A methionine on one of the target's helices sat at the heart of this site, surrounded by framework and loop side chains of the starting nanobody (VHH). The target was a DUF2294 domain-containing protein from Alicyclobacillus. All structures and binding effects here were computed, not measured.

Target: MGVHKGDGRGHRASGARFQQPGARGAKKAYRKGPEQITTRFLGSWAICEMRGTLTGMQKFVAKTAEGPRIVHELRTTFVKQIYKDEAVRKEVEDTVGAKLVQLYCDFDVGSDTAMTVYVFDRPLGLDTHRHTG

Starting binder: QVQLQESGGGLVQAGGSLRLSCAAAGRTDSIGQMGWFRQAPGKEREFVGTMNYFIGTKYYADSVKGRFIISRDNAKNTVYLQMNSLKPEDTAVYYCAAEENPKHSGPSDEYWGQGTQVTVSS

Predicted complex (target, then binder):
Amino acid sequence: MGVHKGDGRGHRASGARFQQPGARGAKKAYRKGPEQITTRFLGSWAICEMRGTLTGMQKFVAKTAEGPRIVHELRTTFVKQIYKDEAVRKEVEDTVGAKLVQLYCDFDVGSDTAMTVYVFDRPLGLDTHRHTG
Amino acid sequence: QVQLQESGGGLVQAGGSLRLSCAAAGRTDSIGQMGWFRQAPGKEREFVGTMNYFIGTKYYADSVKGRFIISRDNAKNTVYLQMNSLKPEDTAVYYCAAEENPKHSGPSDEYWGQGTQVTVSS
């Protein structure tokens, strides 16, 4: 789930915090969520920033001359395609209690930063302020 | 939850050919990209080539372009690396790797095989 409340760290979408290294049952299973995830809410928007999101495969690809362009295309095009799936959309919608009407995303390979803006059909009542202890 | 097994490595003379296979087992329906990587003695692991299942694109490192061809079995669980015009510089352990389709904008789960040795004699 890429939608969170708070800043500086995520609740659901932090794969590193949710995903134990999966090596216990697999030959070479390394699962890592983003090093940092921050989600802010503003009106009908959920704004999710993820840092440290490149996989090992993507890091090796990115070292080649055309690799950064390939990784960028993969990360941006595919994310938009998966949100055309109703089950994926419903999971997000059930989490926030509103219908998802638009999604914007981009990814910067150099800084390893993904940005996604989820736009919902009504204000969420979750507007973000500084982290509250 | 996905296991990858490489096979097809061995000893081959320079100029020869070899085909590596990477069989995927387990929950493979979520795999969206597979690729080949290699590590020569004393060197860092490096990219060889990838195939994206969703878009259908293939991308190769400059050092192997035109000599190596990635292909996929229509049954969808095996990816091949056809290596032609082999050179001693191609000597390395070759690794297969796979990524799941993204579920969000964050990182995908990835899996690696144990590697298969390819040795190209001069």

Numbering runs sequentially along each chain, not by an antibody scheme. That methionine, target M57, met binder Q33, F37, A97, E99 and W112, while target F60 lay against binder F37, R45, F47 and W112.

The first mutant was Y59R/H104M/P107D. In CDR2, Y59 lay along target V61, T64, E66, G67 and I70; in CDR3, H104 grazed a patch around target Y83, and P107 rested on target G33, P34 and T53. Computed binding went down. In a shifted pose, R59 paired with target E73 but approached the like-charged R69, M104 reached target Y83, V88 and V92, and D107 lost P34 and T53. The lost packing may have outweighed the gains.

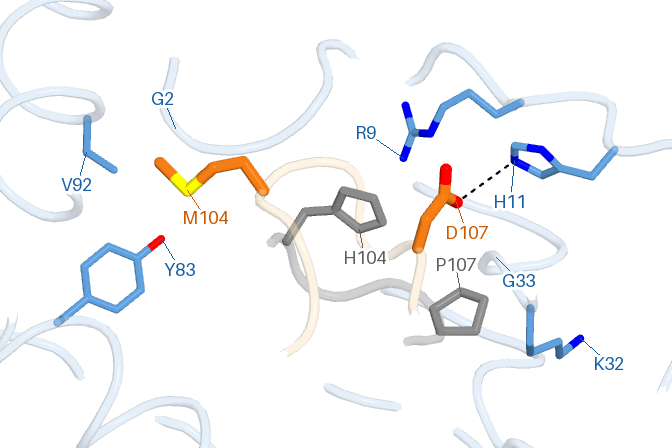
H104M and P107D near target G33, Y83 and V92, with the old binder overlaid on the new pose (old side chains gray, new orange, target blue). Each close-up shows one of several predicted models, with close polar atoms joined by dashes; the description keeps to bonds found in a majority of the models.

Next came Q33T/Y111H, again on the starting design. Q33 in CDR1 touched target M57, and Y111 in CDR3 touched target A29. Predicted binding was essentially unchanged. Both replacements only brushed the target, suggesting that neither original contact was essential.

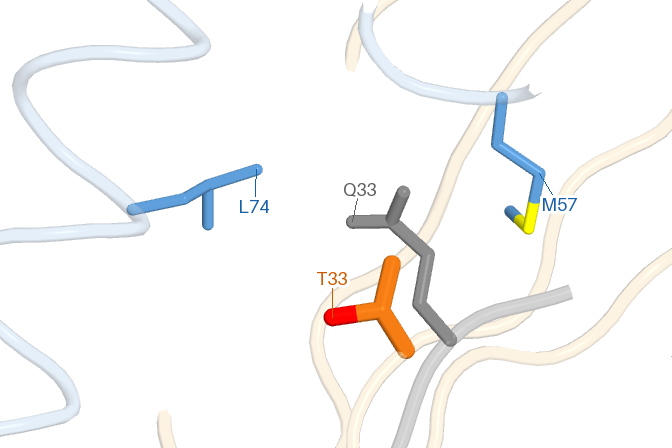
Q33T beside target M57 and L74.

N101T/S105N/E110F altered CDR3. N101 lay against target F78, S105 hydrogen-bonded to target R75 and T116, and E110 to the backbone of target G56 and M57. This mutant was less likely to bind, by the model. The binder moved, T101 and N105 made no lasting contact, and F110 leaned on target G56, M57 and F60. A phenyl ring cannot replace a carboxylate's hydrogen bonds, which plausibly contributed.

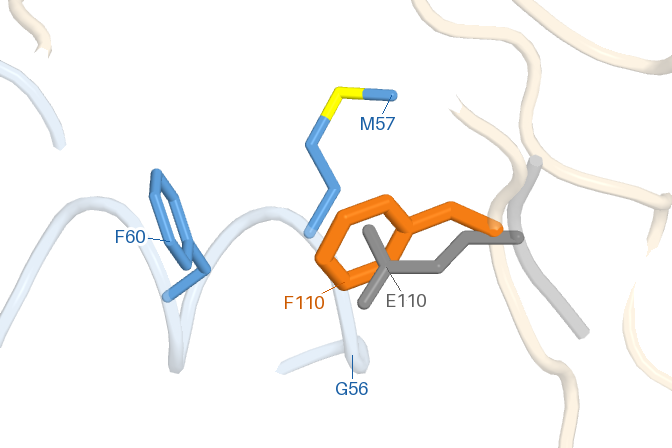
E110F with target G56, M57 and F60, the old binder overlaid on the new pose.

In F54L/T57R/S105N, the same serine edit joined two in CDR2, where F54 touched target F78 and Q81 and T57 had no stable partner. Computed binding went up, making this the best design so far. L54 kept both contacts, and R57 formed a salt bridge with target E73. This time N105 hydrogen-bonded to target R75, T116 and the backbone of D106 and M115, and touched V79 and A114. An amide both donates and accepts hydrogen bonds, which suits exposed backbone, though the salt bridge may share the credit.

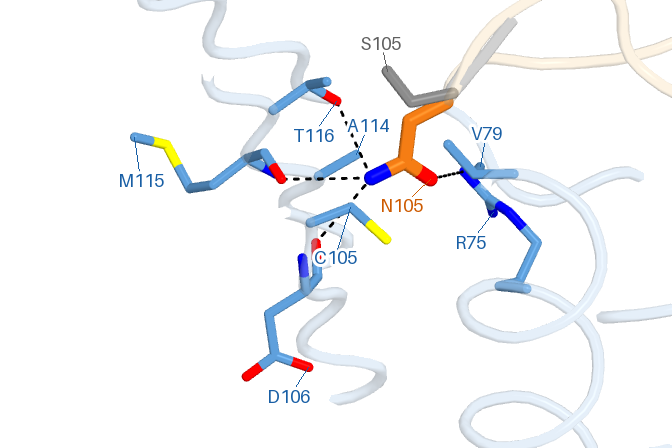
S105N among target R75, D106, M115 and T116.

On that new background came E99D/N105G/G106D. E99 hydrogen-bonded to target T55 and Q58, N105 held the network just described, and G106 skimmed target M50, T53 and R75. Predicted binding fell sharply. The pose changed, D99 kept T55 but lost Q58, G105 gave up the network, and D106 found no partner. Weakening two polar anchors at once was the likely cost.

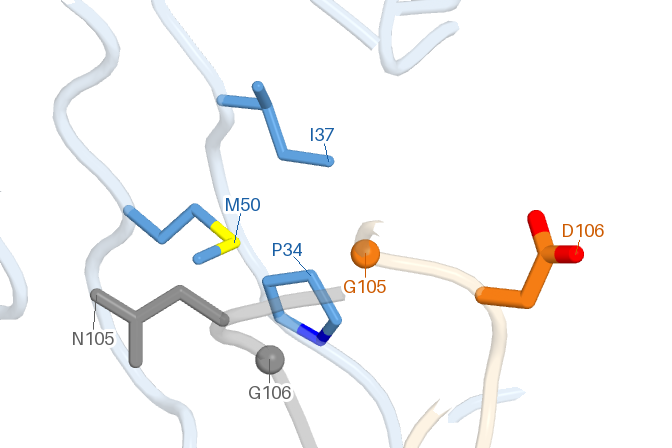
N105G and G106D near target P34, I37 and M50, the old binder overlaid on the new pose.

A97K/E99Q/G106A changed the alanine against target M57, the glutamate bonded to target T55 and Q58, and the same lightly engaged glycine. The model made this mutant far less likely to bind. K97 still touched M57, but Q99 kept only T55, and the repositioned binder lost the salt bridge from its E44 to target K63. A long, charged lysine probably fitted poorly beside the methionine, especially with the nearby acid neutralized.

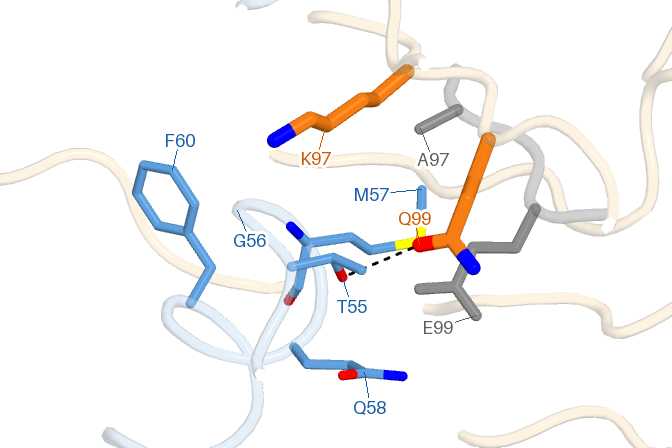
E99Q and A97K around target T55, M57, Q58 and F60.

G32I/T50G replaced two residues with only glancing contacts, G32 in CDR1 with target F78 and T50 in CDR2 with target M57 and V61. The pair was expected to hurt binding. I32 did settle on F78, but G50 had no steady partner, and binder N105 lost target D106 and A114. Glycine may have loosened the binder's strand, though the contacts do not establish that.

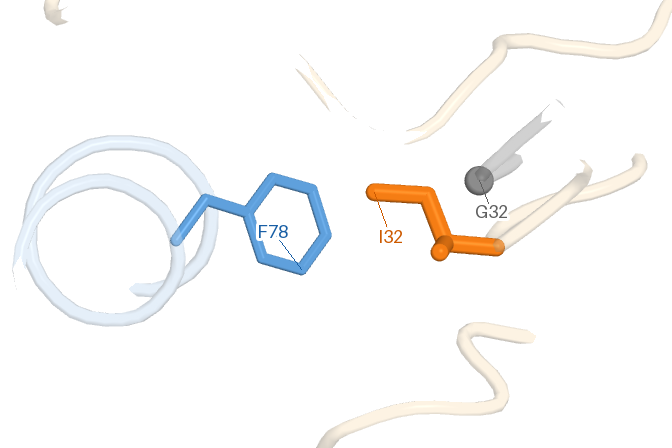
G32I next to target F78.

P102F/K103F/N105F put three aromatic rings into CDR3. P102 had rested on target F78 and I82, the K103 backbone had bonded to target Y83, and N105 had held its polar network. Computed binding dropped steeply. In an altered pose, the rings found target F78, I82, M50 and V79, but those hydrogen bonds vanished. Hydrophobic contact apparently could not substitute for them.

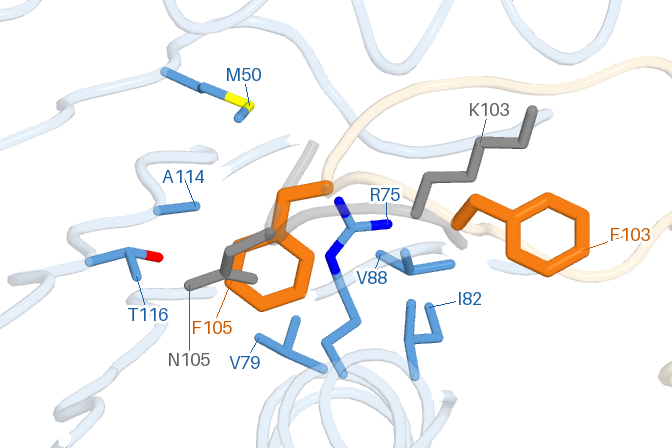
N105F and K103F with target M50, R75, V79 and I82.

Q33Y/P102Y enlarged the glutamine on target M57 and the proline on target F78 and I82. Modelled binding went down. Y33 added target L74 and Y102 hydrogen-bonded to target R75, while the pose moved and binder N105 lost its side-chain bond to R75. The tyrosine may have competed for that arginine, or the loop may have needed proline's rigidity.

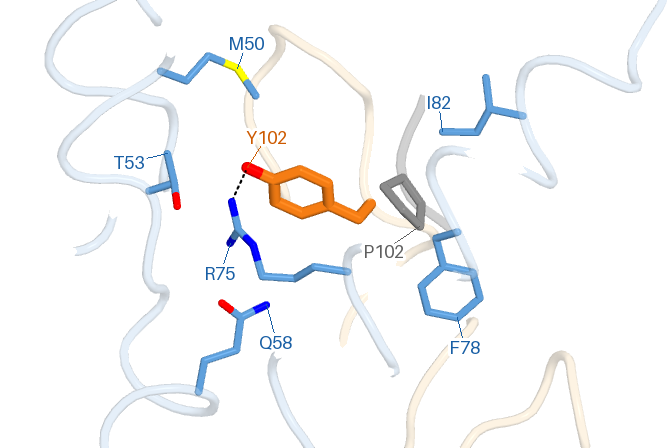
P102Y near target R75, F78 and I82.

Then came N52Q/Y59D/Y111F. In the best design so far, N52 in CDR2 touched target L74 and F78, Y59 touched target I70, and Y111 had no consistent contact. Computed binding stayed about level. Q52 and D59 kept those partners, and F111 reached target K27. Position 59 therefore seemed not to require an aromatic ring, but these edits were not carried forward.

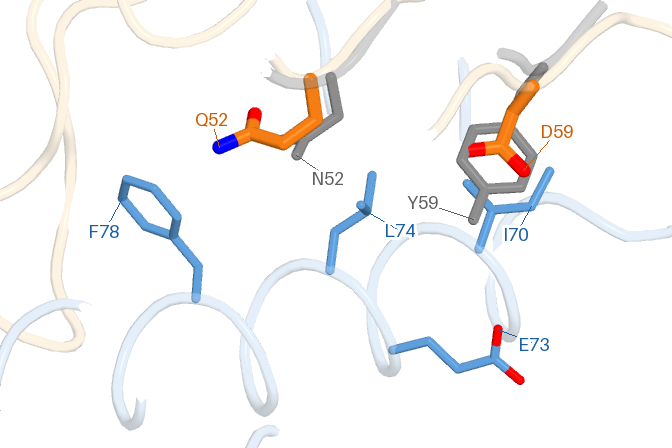
Y59D and N52Q along target I70, E73, L74 and F78.

P102Y/Y111F combined two earlier edits, replacing the proline on target F78 and I82 and the unengaged tyrosine. It was less likely to bind, by the model. Y102 spread over target M50, R75, F78 and V79, F111 met target A29, and the shifted loop gained backbone bonds to target Y30 and K32. However, binder N105 again lost its side-chain bond to R75. Since Y111F had also appeared in a neutral mutant, P102Y was the likelier cause.

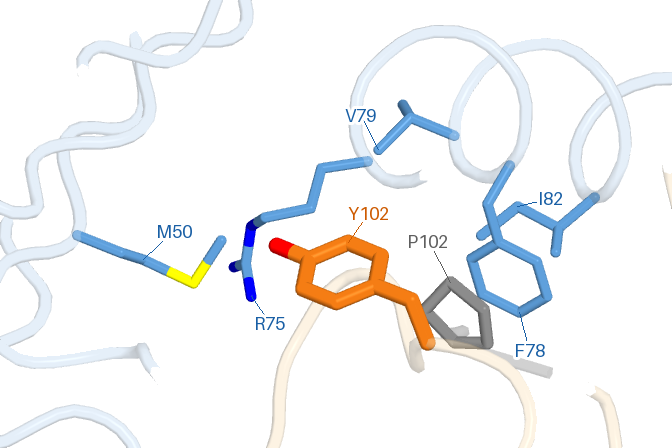
P102Y among target M50, R75, F78, V79 and I82.

G32Y/L54I changed the glycine that grazed target F78 and the leucine on target F78 and Q81. Computed binding rose, and this became the best design so far. Y32 covered target L74 and F78, while I54 kept only Q81. As the pose adjusted, binder I55, P102 and K103 picked up target E73, Q81 and V88, respectively, although N105 let go of target V79 and T116. A broad ring on this hydrophobic helix face is a plausible explanation, but neither edit was tested alone.

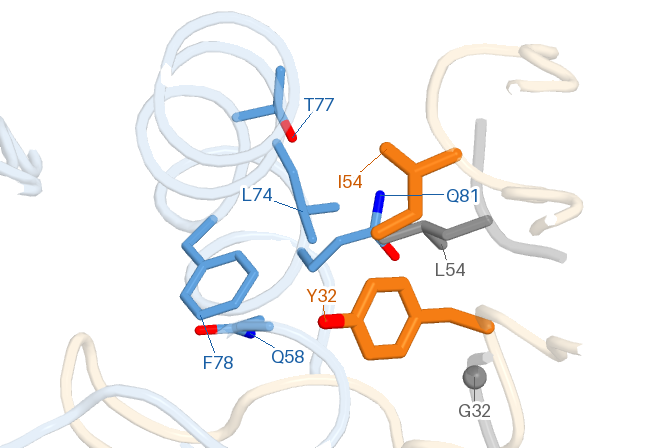
L54I and G32Y with target L74, F78 and Q81.

Built on that design, E99D/P107G shortened the acid bonded to target T55 and Q58 and removed the proline on target G33, P34 and T53. These edits were expected to hurt binding. D99 no longer reached Q58, and G107 merely brushed target K32. Both the shorter reach and a floppier loop could have contributed.

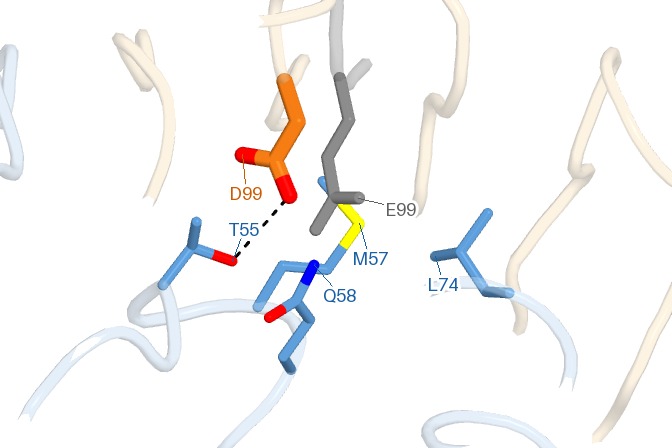
E99D near target T55, M57 and Q58.

E99M/S108L/D109Y replaced the same glutamate and two peripheral CDR3 residues, S108 near target T55 and F78 and D109 near target K32. The mutant was far less likely to bind, by the model. It could not be placed reliably on the target, so no contacts explain the result. Losing the glutamate's hydrogen bonds is a reasonable guess.

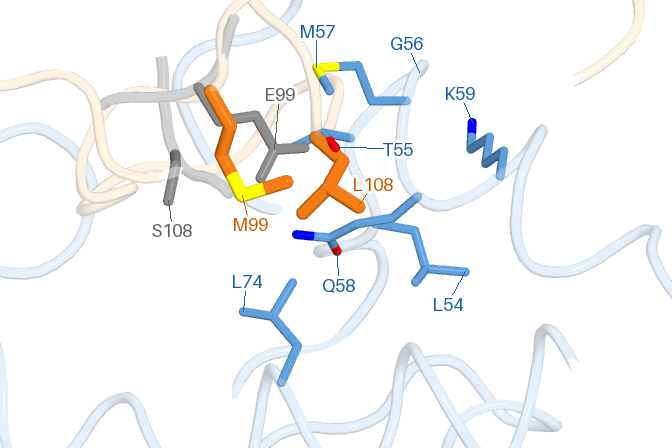
E99M and S108L near target T55, M57 and Q58, the mutant overlaid on the earlier design's pose.

E99D/P102V/K103G shortened that glutamate while changing P102, on target F78 and Q81, and K103, on target V88. Computed binding declined. D99 again missed target Q58, V102 moved to target R31, and G103 lost contact. Binder Y32 bonded to Q58 in the new pose, but that apparently did not compensate for the disturbed CDR3.

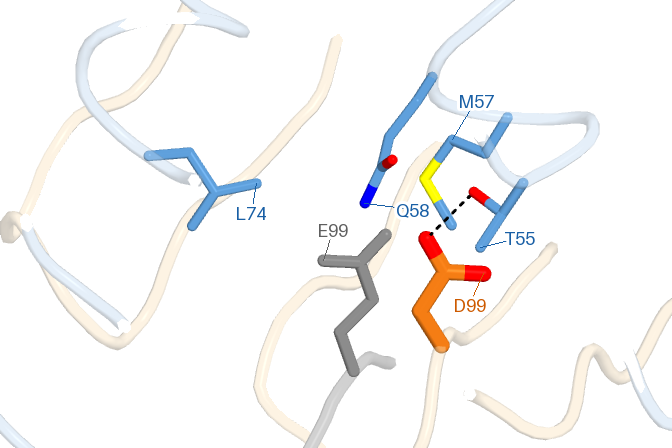
E99D with target T55, M57, Q58 and L74.

The best design overall carried G32Y/F54I/T57R/S105N. It was predicted to bind better than the start, with moderate confidence in its modelled interface.

Final binder: QVQLQESGGGLVQAGGSLRLSCAAAGRTDSIYQMGWFRQAPGKEREFVGTMNYIIGRKYYADSVKGRFIISRDNAKNTVYLQMNSLKPEDTAVYYCAAEENPKHNGPSDEYWGQGTQVTVSS

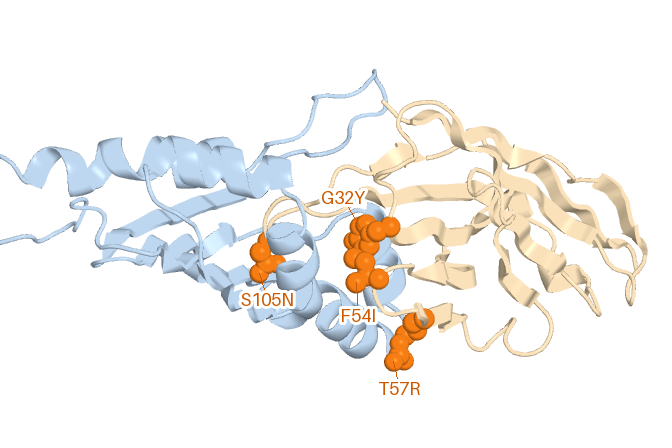
The final complex, with the target pale blue, the binder pale orange and side chains that differ from the start as orange spheres.

For this target, the predictions favored keeping binder F37, F47, A97 and W112 around target M57 and F60, with polar anchors alongside. Those were a glutamate at 99 long enough to reach both target T55 and Q58, E110 against the target's G56 and M57 backbone, and a small amide at 105 for target R75 and nearby strand backbone. They also favored designs with tyrosine at 32 over target L74 and F78, arginine at 57 opposite target E73, an aliphatic residue at 54, and prolines retained at 102 and 107.

Binder positions 33, 52, 59 and 111 tolerated some changes. With the caveat that every edit came in a group, the predictions argued against shortening or neutralizing E99, placing lysine at 97, or putting aromatics at 102, 105 or 110, where new packing came at the expense of hydrogen bonds.